The target is a tail fiber assembly protein from Enterobacter.

Target sequence: MRKFFSNTTRSFYWEEDKEVFDALGTWPADAVTVSEADWQSYQGVAPQWKLPAVDDNGEMYWIDDPSVDISAAVLRCNTERRDELLRKITQRAFPLLAAAAMKAATDEQKAELKNLQAYAVKLLNMTDLAEPKPAWPQIID

Starting nanobody and initial baseline, numbered sequentially: QVQLQESGGGLVQAGGSLRLSCAASGNTLIMDVAGWYRQAPGKEREFVAAINFNGSTYYADSVKGRFTISRDNAKNTVYLQMNSLKPEDTAVYYCASMLVGYWGQGTQVTVSS

Computed backbone of the complex, before any changes:
């Protein structure tokens, strides 16, 4: 049975259901026939920040979701990654900070702490989180 | 850019209690590891207590059982509840962001006998 896609509703429709939709007045005027292969490829979870679309020839493709501000989404995702890295460092650093504060840290623990603290400062001072590919600080072993 | 402000210090009799507060402004992650230090006149600054973001704590032996560090993440604030105060607790108390080394200006605690 033929399948249709509407760019207006971003949904698939089946020919066998058309009479019911016509009776309700809800069949999309821009419905375009799509292939079985495209239905299989585009019915699932879309790539991040994408919507399915169809051209006048019935060939499907992905477009940017116009409801998403890509620049803001990039900044948000990169900020979340920066914060996650910082929390991982914090978990490693906390017992070392306590040992150093109690004057009980070994030389190896002090060196590790200094490395973790330097990495944390670099993360906190990043200025390129709005860029698609920020220069992520690297921890030196 | 990051400021730590202590409050709650003062004069109290031995056996009394005080609650210190440290409010942080700016990036909230700097308080992920926060602590209290103290410095008596003519002495080196010494560690008092630390708290991690998840609530894990450490205490100096001299204050363990008497002092409690806590946090309110919604207010970006760390507290030090000081009970059973002794004259040897007399010092300037400093709040610190221990991971990155930011310090407050300090608040005086004086415990009279």

All structures and binding effects here are computed, not measured in a laboratory.

## Mutant 1

Q: The binder's N27 (CDR1) grazes target R82 and L124, and its N52 (CDR2) packs against target F94. What does N27D/N52K do?

A: It is predicted to diminish binding sharply, and no reliable pose emerges. Both mutations add charge near hydrophobic surface, which may be costly, but their effects cannot be separated.

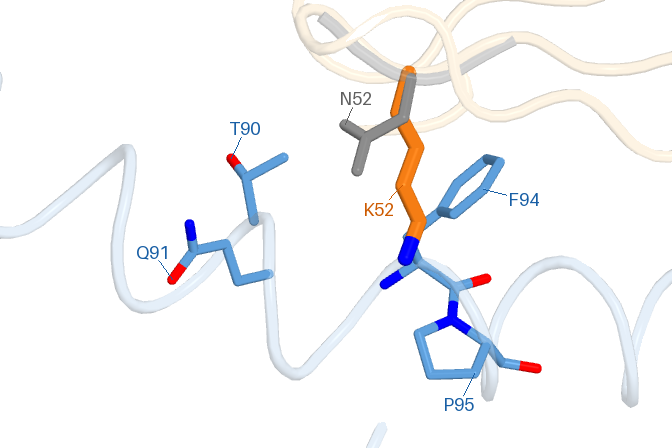
N52K overlaid on the baseline pose near target Q91 and F94, with the old side chain gray, the new orange and target residues blue. The close-ups each come from a single predicted structure, whose polar contacts are dashed; the text goes by what most predictions agree on, which may be fewer bonds.

## Mutant 2

Q: What if N52, against target F94, changes along with CDR2's F53, against target R87, in N52K/F53W?

A: The mutant comes out far behind in the prediction, again without a dependable pose. Suspicion falls on the recurring lysine, though tryptophan's bulk could also contribute.

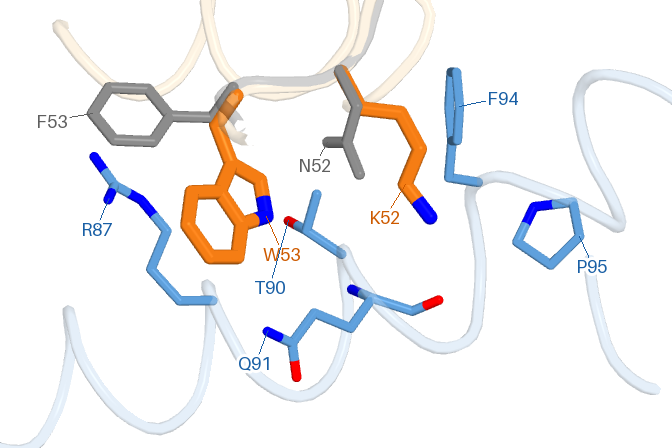
N52K/F53W overlaid on the baseline pose near target R87 and F94.

## Mutant 3

Q: CDR1's V33 touches target F94 and L97. How does V33I fare?

A: It is predicted to be tolerated, with no real gain, so the baseline stays. Isoleucine also reaches target T90 and A93, suggesting spare room that is not especially rewarding to fill.

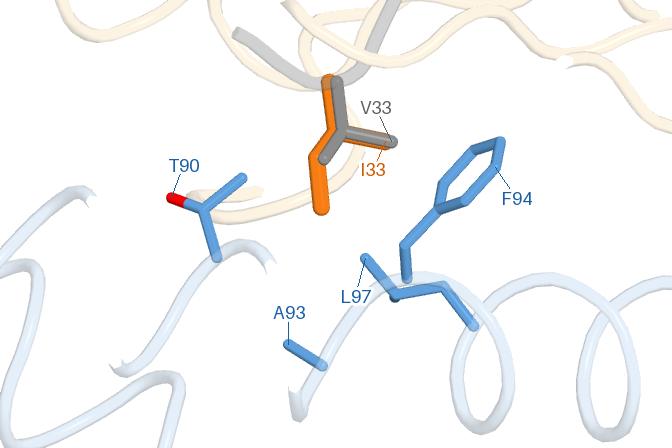
V33I beside target T90, A93, F94 and L97.

## Mutant 4

Q: CDR2's Y58 covers target F94, P95, A98 and M102. CDR3's L99 touches target A120 and hydrogen-bonds through its backbone to Q117. What about Y58V/L99N?

A: The pair is predicted to be very damaging, leaving the pose uncertain. Valine may be too short, or asparagine too polar for leucine's surroundings.

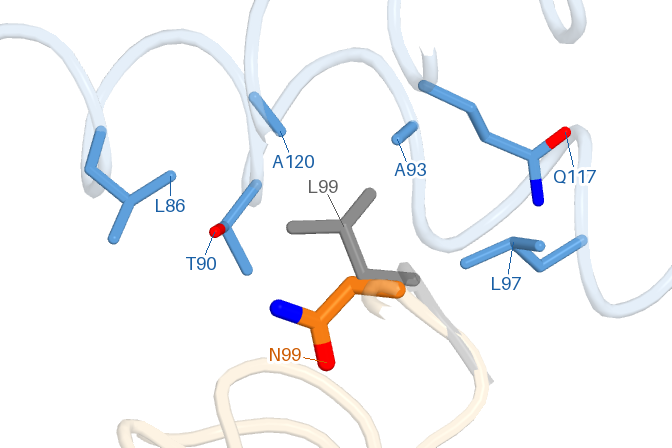
L99N overlaid on the baseline pose near target L97, Q117 and A120.

## Mutant 5

Q: CDR3's M98 rests on target L97, with a backbone hydrogen bond to Q117. Does M98L matter?

A: It is plainly inferior by the score. Both interactions persist, and binder V33 gains target T90, so the contacts don't explain the loss. Perhaps unbranched, flexible methionine fits more comfortably.

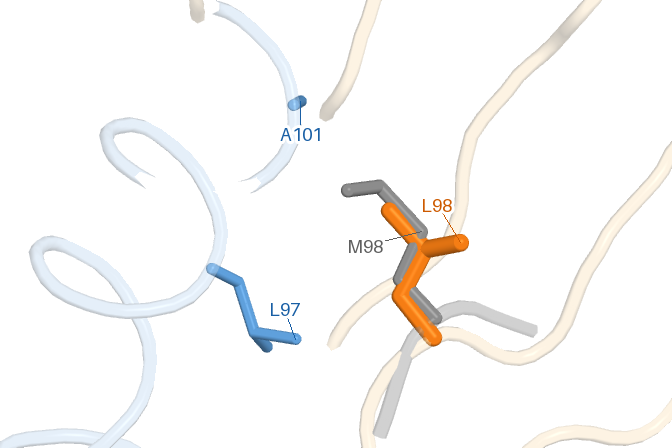
M98L beside target L97 and A101.

## Mutant 6

Q: CDR2's S56 touches target F94, while L99 meets target Q117 and A120. What follows from S56Y/L99K?

A: It is predicted to diminish binding greatly, with no trustworthy pose. Burying lysine's charge in leucine's place is a plausible cause, though tyrosine is not ruled out.

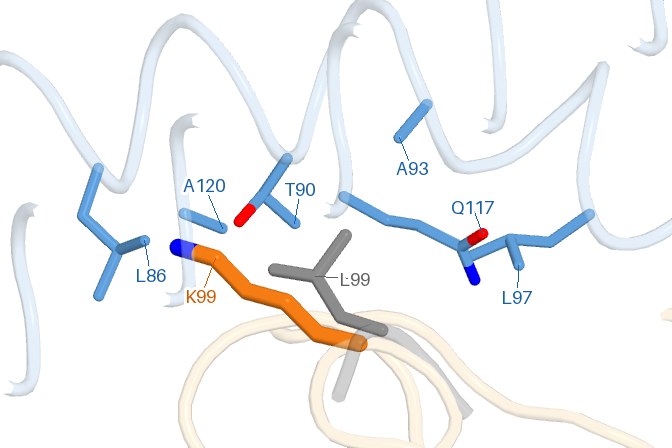
L99K overlaid on the baseline pose near target L97, Q117 and A120.

## Mutant 7

Q: CDR2's T57 only brushes target F94. What does T57I change?

A: The prediction comes out about level, and the baseline stands. Isoleucine makes equally faint contact, so its extra hydrophobicity probably goes unused.

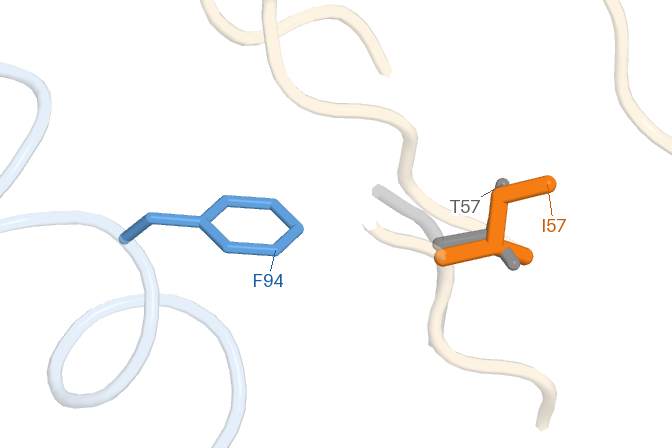
T57I near target F94.

## Mutant 8

Q: N52 and Y58 both touch target F94, and Y58 also covers P95, A98 and M102. How does N52M/Y58R compare?

A: It is predicted to boost binding and becomes the baseline. M52 spans target T90, Q91 and F94, while R58 keeps F94 and A98. Methionine may supply broader uncharged packing, and arginine's long stem may partly replace the ring, but neither can claim the gain alone.

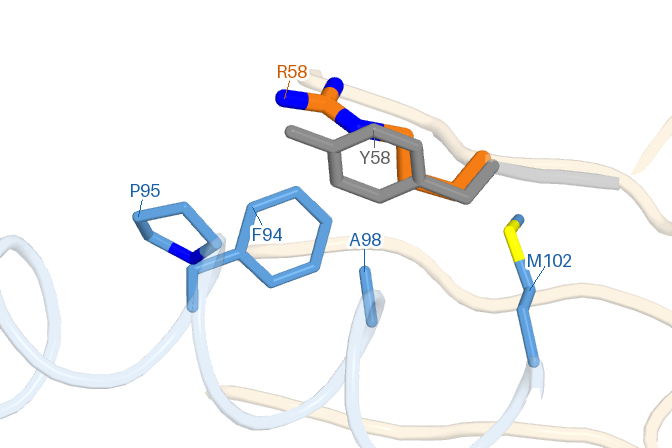
Y58R beside target F94, P95, A98 and M102.

## Mutant 9

Q: M98 meets target L97 and Q117, and CDR3's V100 touches target V121. What happens with M98H/V100Y?

A: The mutant is far inferior by the score, and its placement is unreliable. Either ring could be bringing polar atoms into a hydrophobic patch.

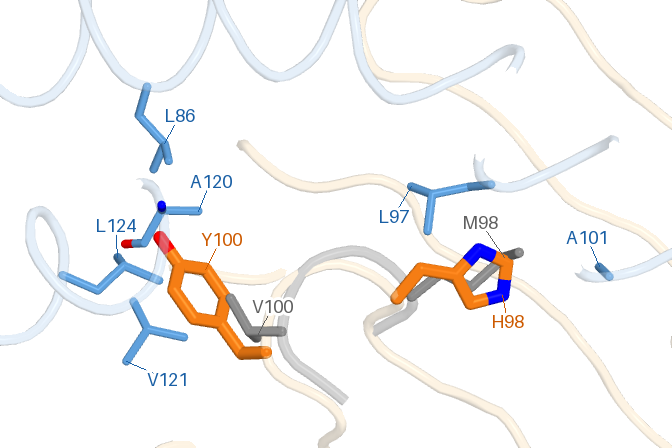
M98H/V100Y overlaid on the baseline pose near target L97, V121 and L124.

## Mutant 10

Q: F53 now lies against target R87, T90 and Q91, and R58 against target F94 and A98. What of F53N/R58N?

A: It is predicted to be severely damaging. N53 has no stable contact, and N58 merely skims target A98 and M102. Despite new CDR1 and CDR3 contacts, binder D32 loses its salt bridge to target R87, and binder A50 and L99 lose packing. The asparagines probably offer too little surface.

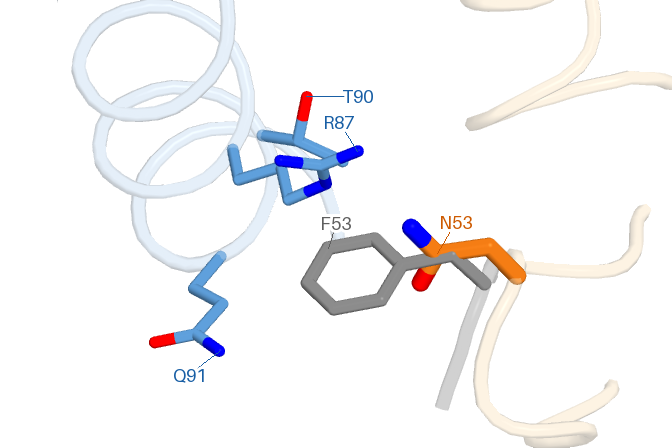
F53N near target R87, T90 and Q91.

## Mutant 11

Q: With S56 against target F94 and V100 against target V121, what does S56I/V100F do?

A: It comes out ahead in the prediction and is carried forward. I56 stays on target F94, F100 spreads over target L86, A120, V121 and L124, and binder N27 gains L124. A nonpolar ring plausibly suits that hydrophobic patch, although isoleucine may share the credit.

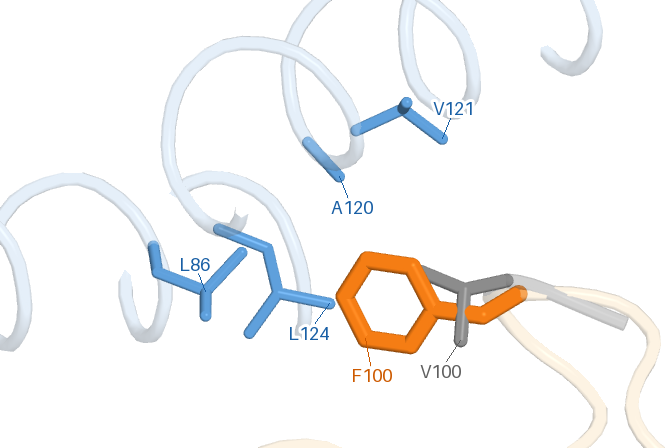
V100F beside target L86, A120, V121 and L124.

## Mutant 12

Q: CDR1's D32 packs against target R87 and forms a salt bridge with it. What is the effect of D32Q?

A: It is predicted to be advantageous, giving a new baseline. Glutamine gives up the bridge and lies against target L86 and T90. A longer, neutral side chain may pack better while costing less to strip of water.

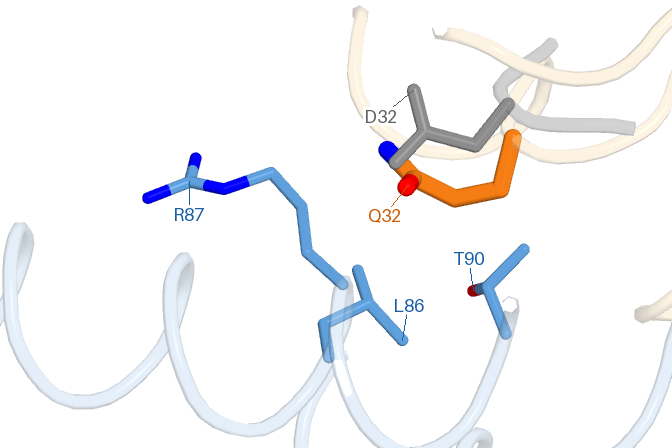
D32Q beside target L86, R87 and T90.

## Mutant 13

Q: F53 contacts target R87, T90 and Q91, and M98 contacts target L97 and Q117. How does F53L/M98I fare?

A: It falls far behind in the prediction, with no credible pose. Both positions stay hydrophobic, so shape probably matters: the lost ring, the added branch, or both.

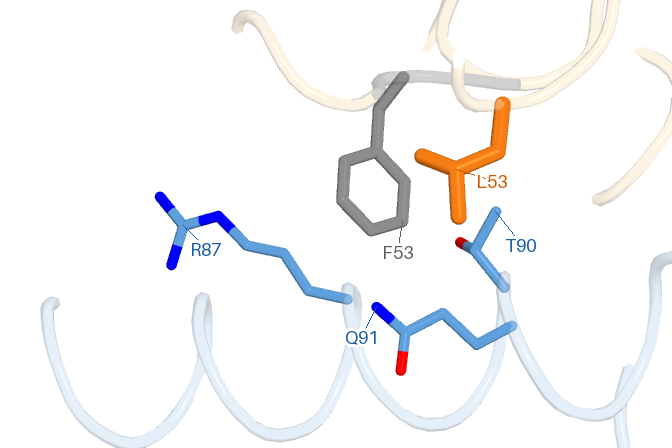
F53L overlaid on the baseline pose near target R87, T90 and Q91.

## Mutant 14

Q: In CDR2, I51 scarcely reaches target F94, while I56 packs against it. What about I51M/I56Y?

A: The pair is predicted to be tolerated without improving on the baseline, which stays. Both new residues only graze F94. Since Y56 is acceptable here, L99K looks the likelier culprit in mutant 6.

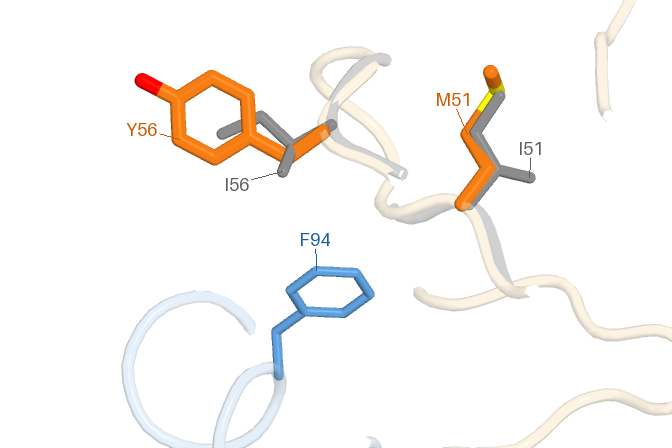
I51M/I56Y near target F94.

## Mutant 15

Q: M98 still sits on target L97, its backbone bonded to Q117. What does M98Y do?

A: Alone, it is predicted to diminish binding drastically, and no convincing pose forms. Together with the leucine, histidine and isoleucine mutants, this suggests a site that needs a slender, flexible side chain.

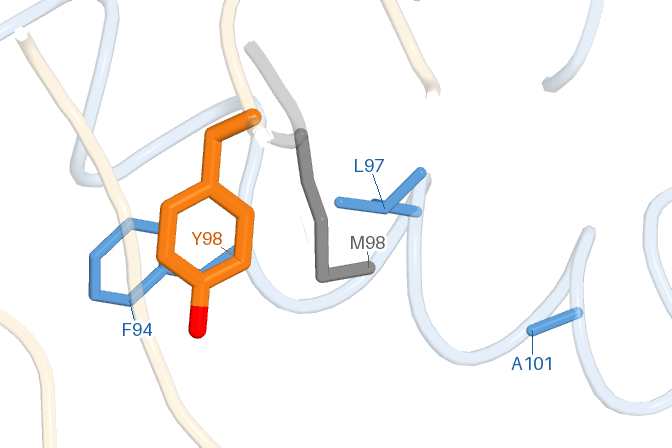
M98Y overlaid on the baseline pose near target F94, L97 and A101.

## Mutant 16

Q: CDR1's L29 nestles against target R82, L86 and L124. What follows from L29G?

A: By the score, it is far inferior. Glycine holds no lasting contact, and a new hydrogen bond from binder Q32 to target T90 does not compensate. Removing leucine probably costs a hydrophobic anchor and may loosen the loop.

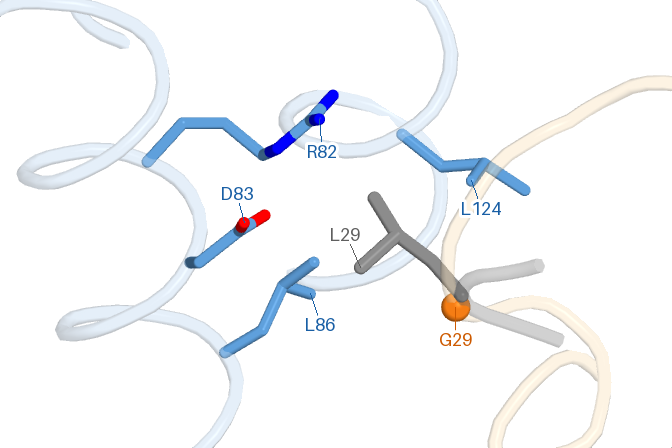
L29G near target R82, D83, L86 and L124.

## Mutant 17

Q: V33 touches target F94 and L97, and F53 touches target R87, T90 and Q91. How does V33A/F53I compare?

A: It is predicted to be highly damaging. A33 keeps only F94, I53 makes no consistent contact, and binder Q32 loses target L86. Either smaller side chain may leave a gap.

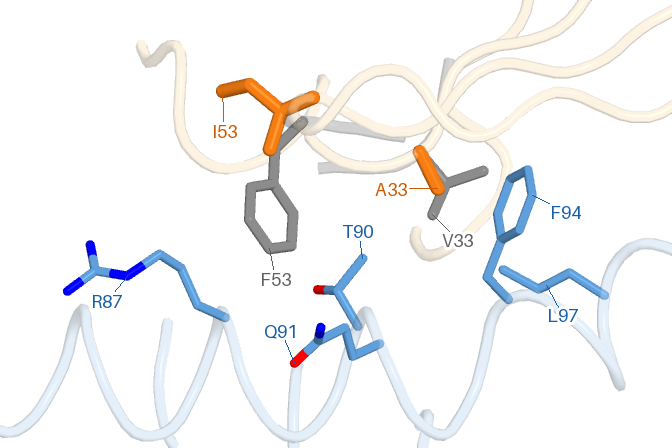
V33A/F53I near target R87, T90, Q91, F94 and L97.

## What the target wants

The best design is mutant 12, carrying D32Q/N52M/S56I/Y58R/V100F. It is far superior to the start by the score, with a confidently modelled interface.

Final sequence: QVQLQESGGGLVQAGGSLRLSCAASGNTLIMQVAGWYRQAPGKEREFVAAIMFNGITRYADSVKGRFTISRDNAKNTVYLQMNSLKPEDTAVYYCASMLFGYWGQGTQVTVSS

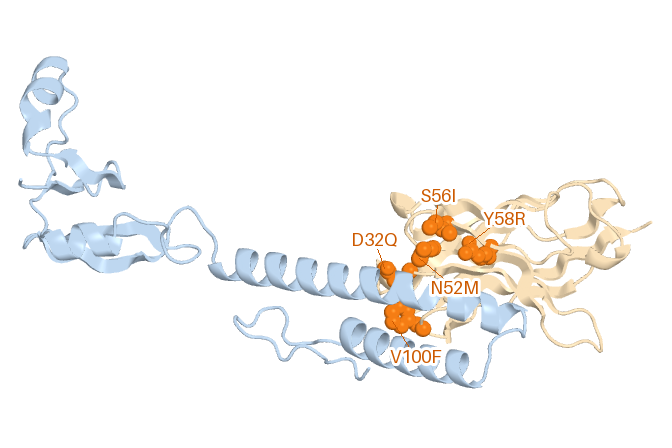
The final complex, with the target pale blue, the binder pale orange and side chains that differ from the start as orange spheres.

The predictions favor close, largely nonpolar packing on the target's helices. Single mutations support leucine at binder position 29, neutral glutamine at 32, valine or isoleucine at 33, and methionine at 98. Paired mutations suggest, less firmly, methionine at 52 and a long side chain at 58 around target F94, phenylalanine at 53 against target R87, leucine at 99, and phenylalanine at 100 on the target's L86/V121/L124 patch.

The model retains backbone hydrogen bonds from binder M98 and L99 to target Q117. Two untested framework residues also take part: F47 packs against target A101 and M102, and E44 forms a salt bridge with target K103. Binder positions 51, 56 and 57 appear more permissive.

The predictions disfavor removing the side chain at 29 or putting branches or rings at 98. With the caution due to paired mutations, they also argue against lysine at 52, polar residues at 99, short residues at 58 and replacing F53.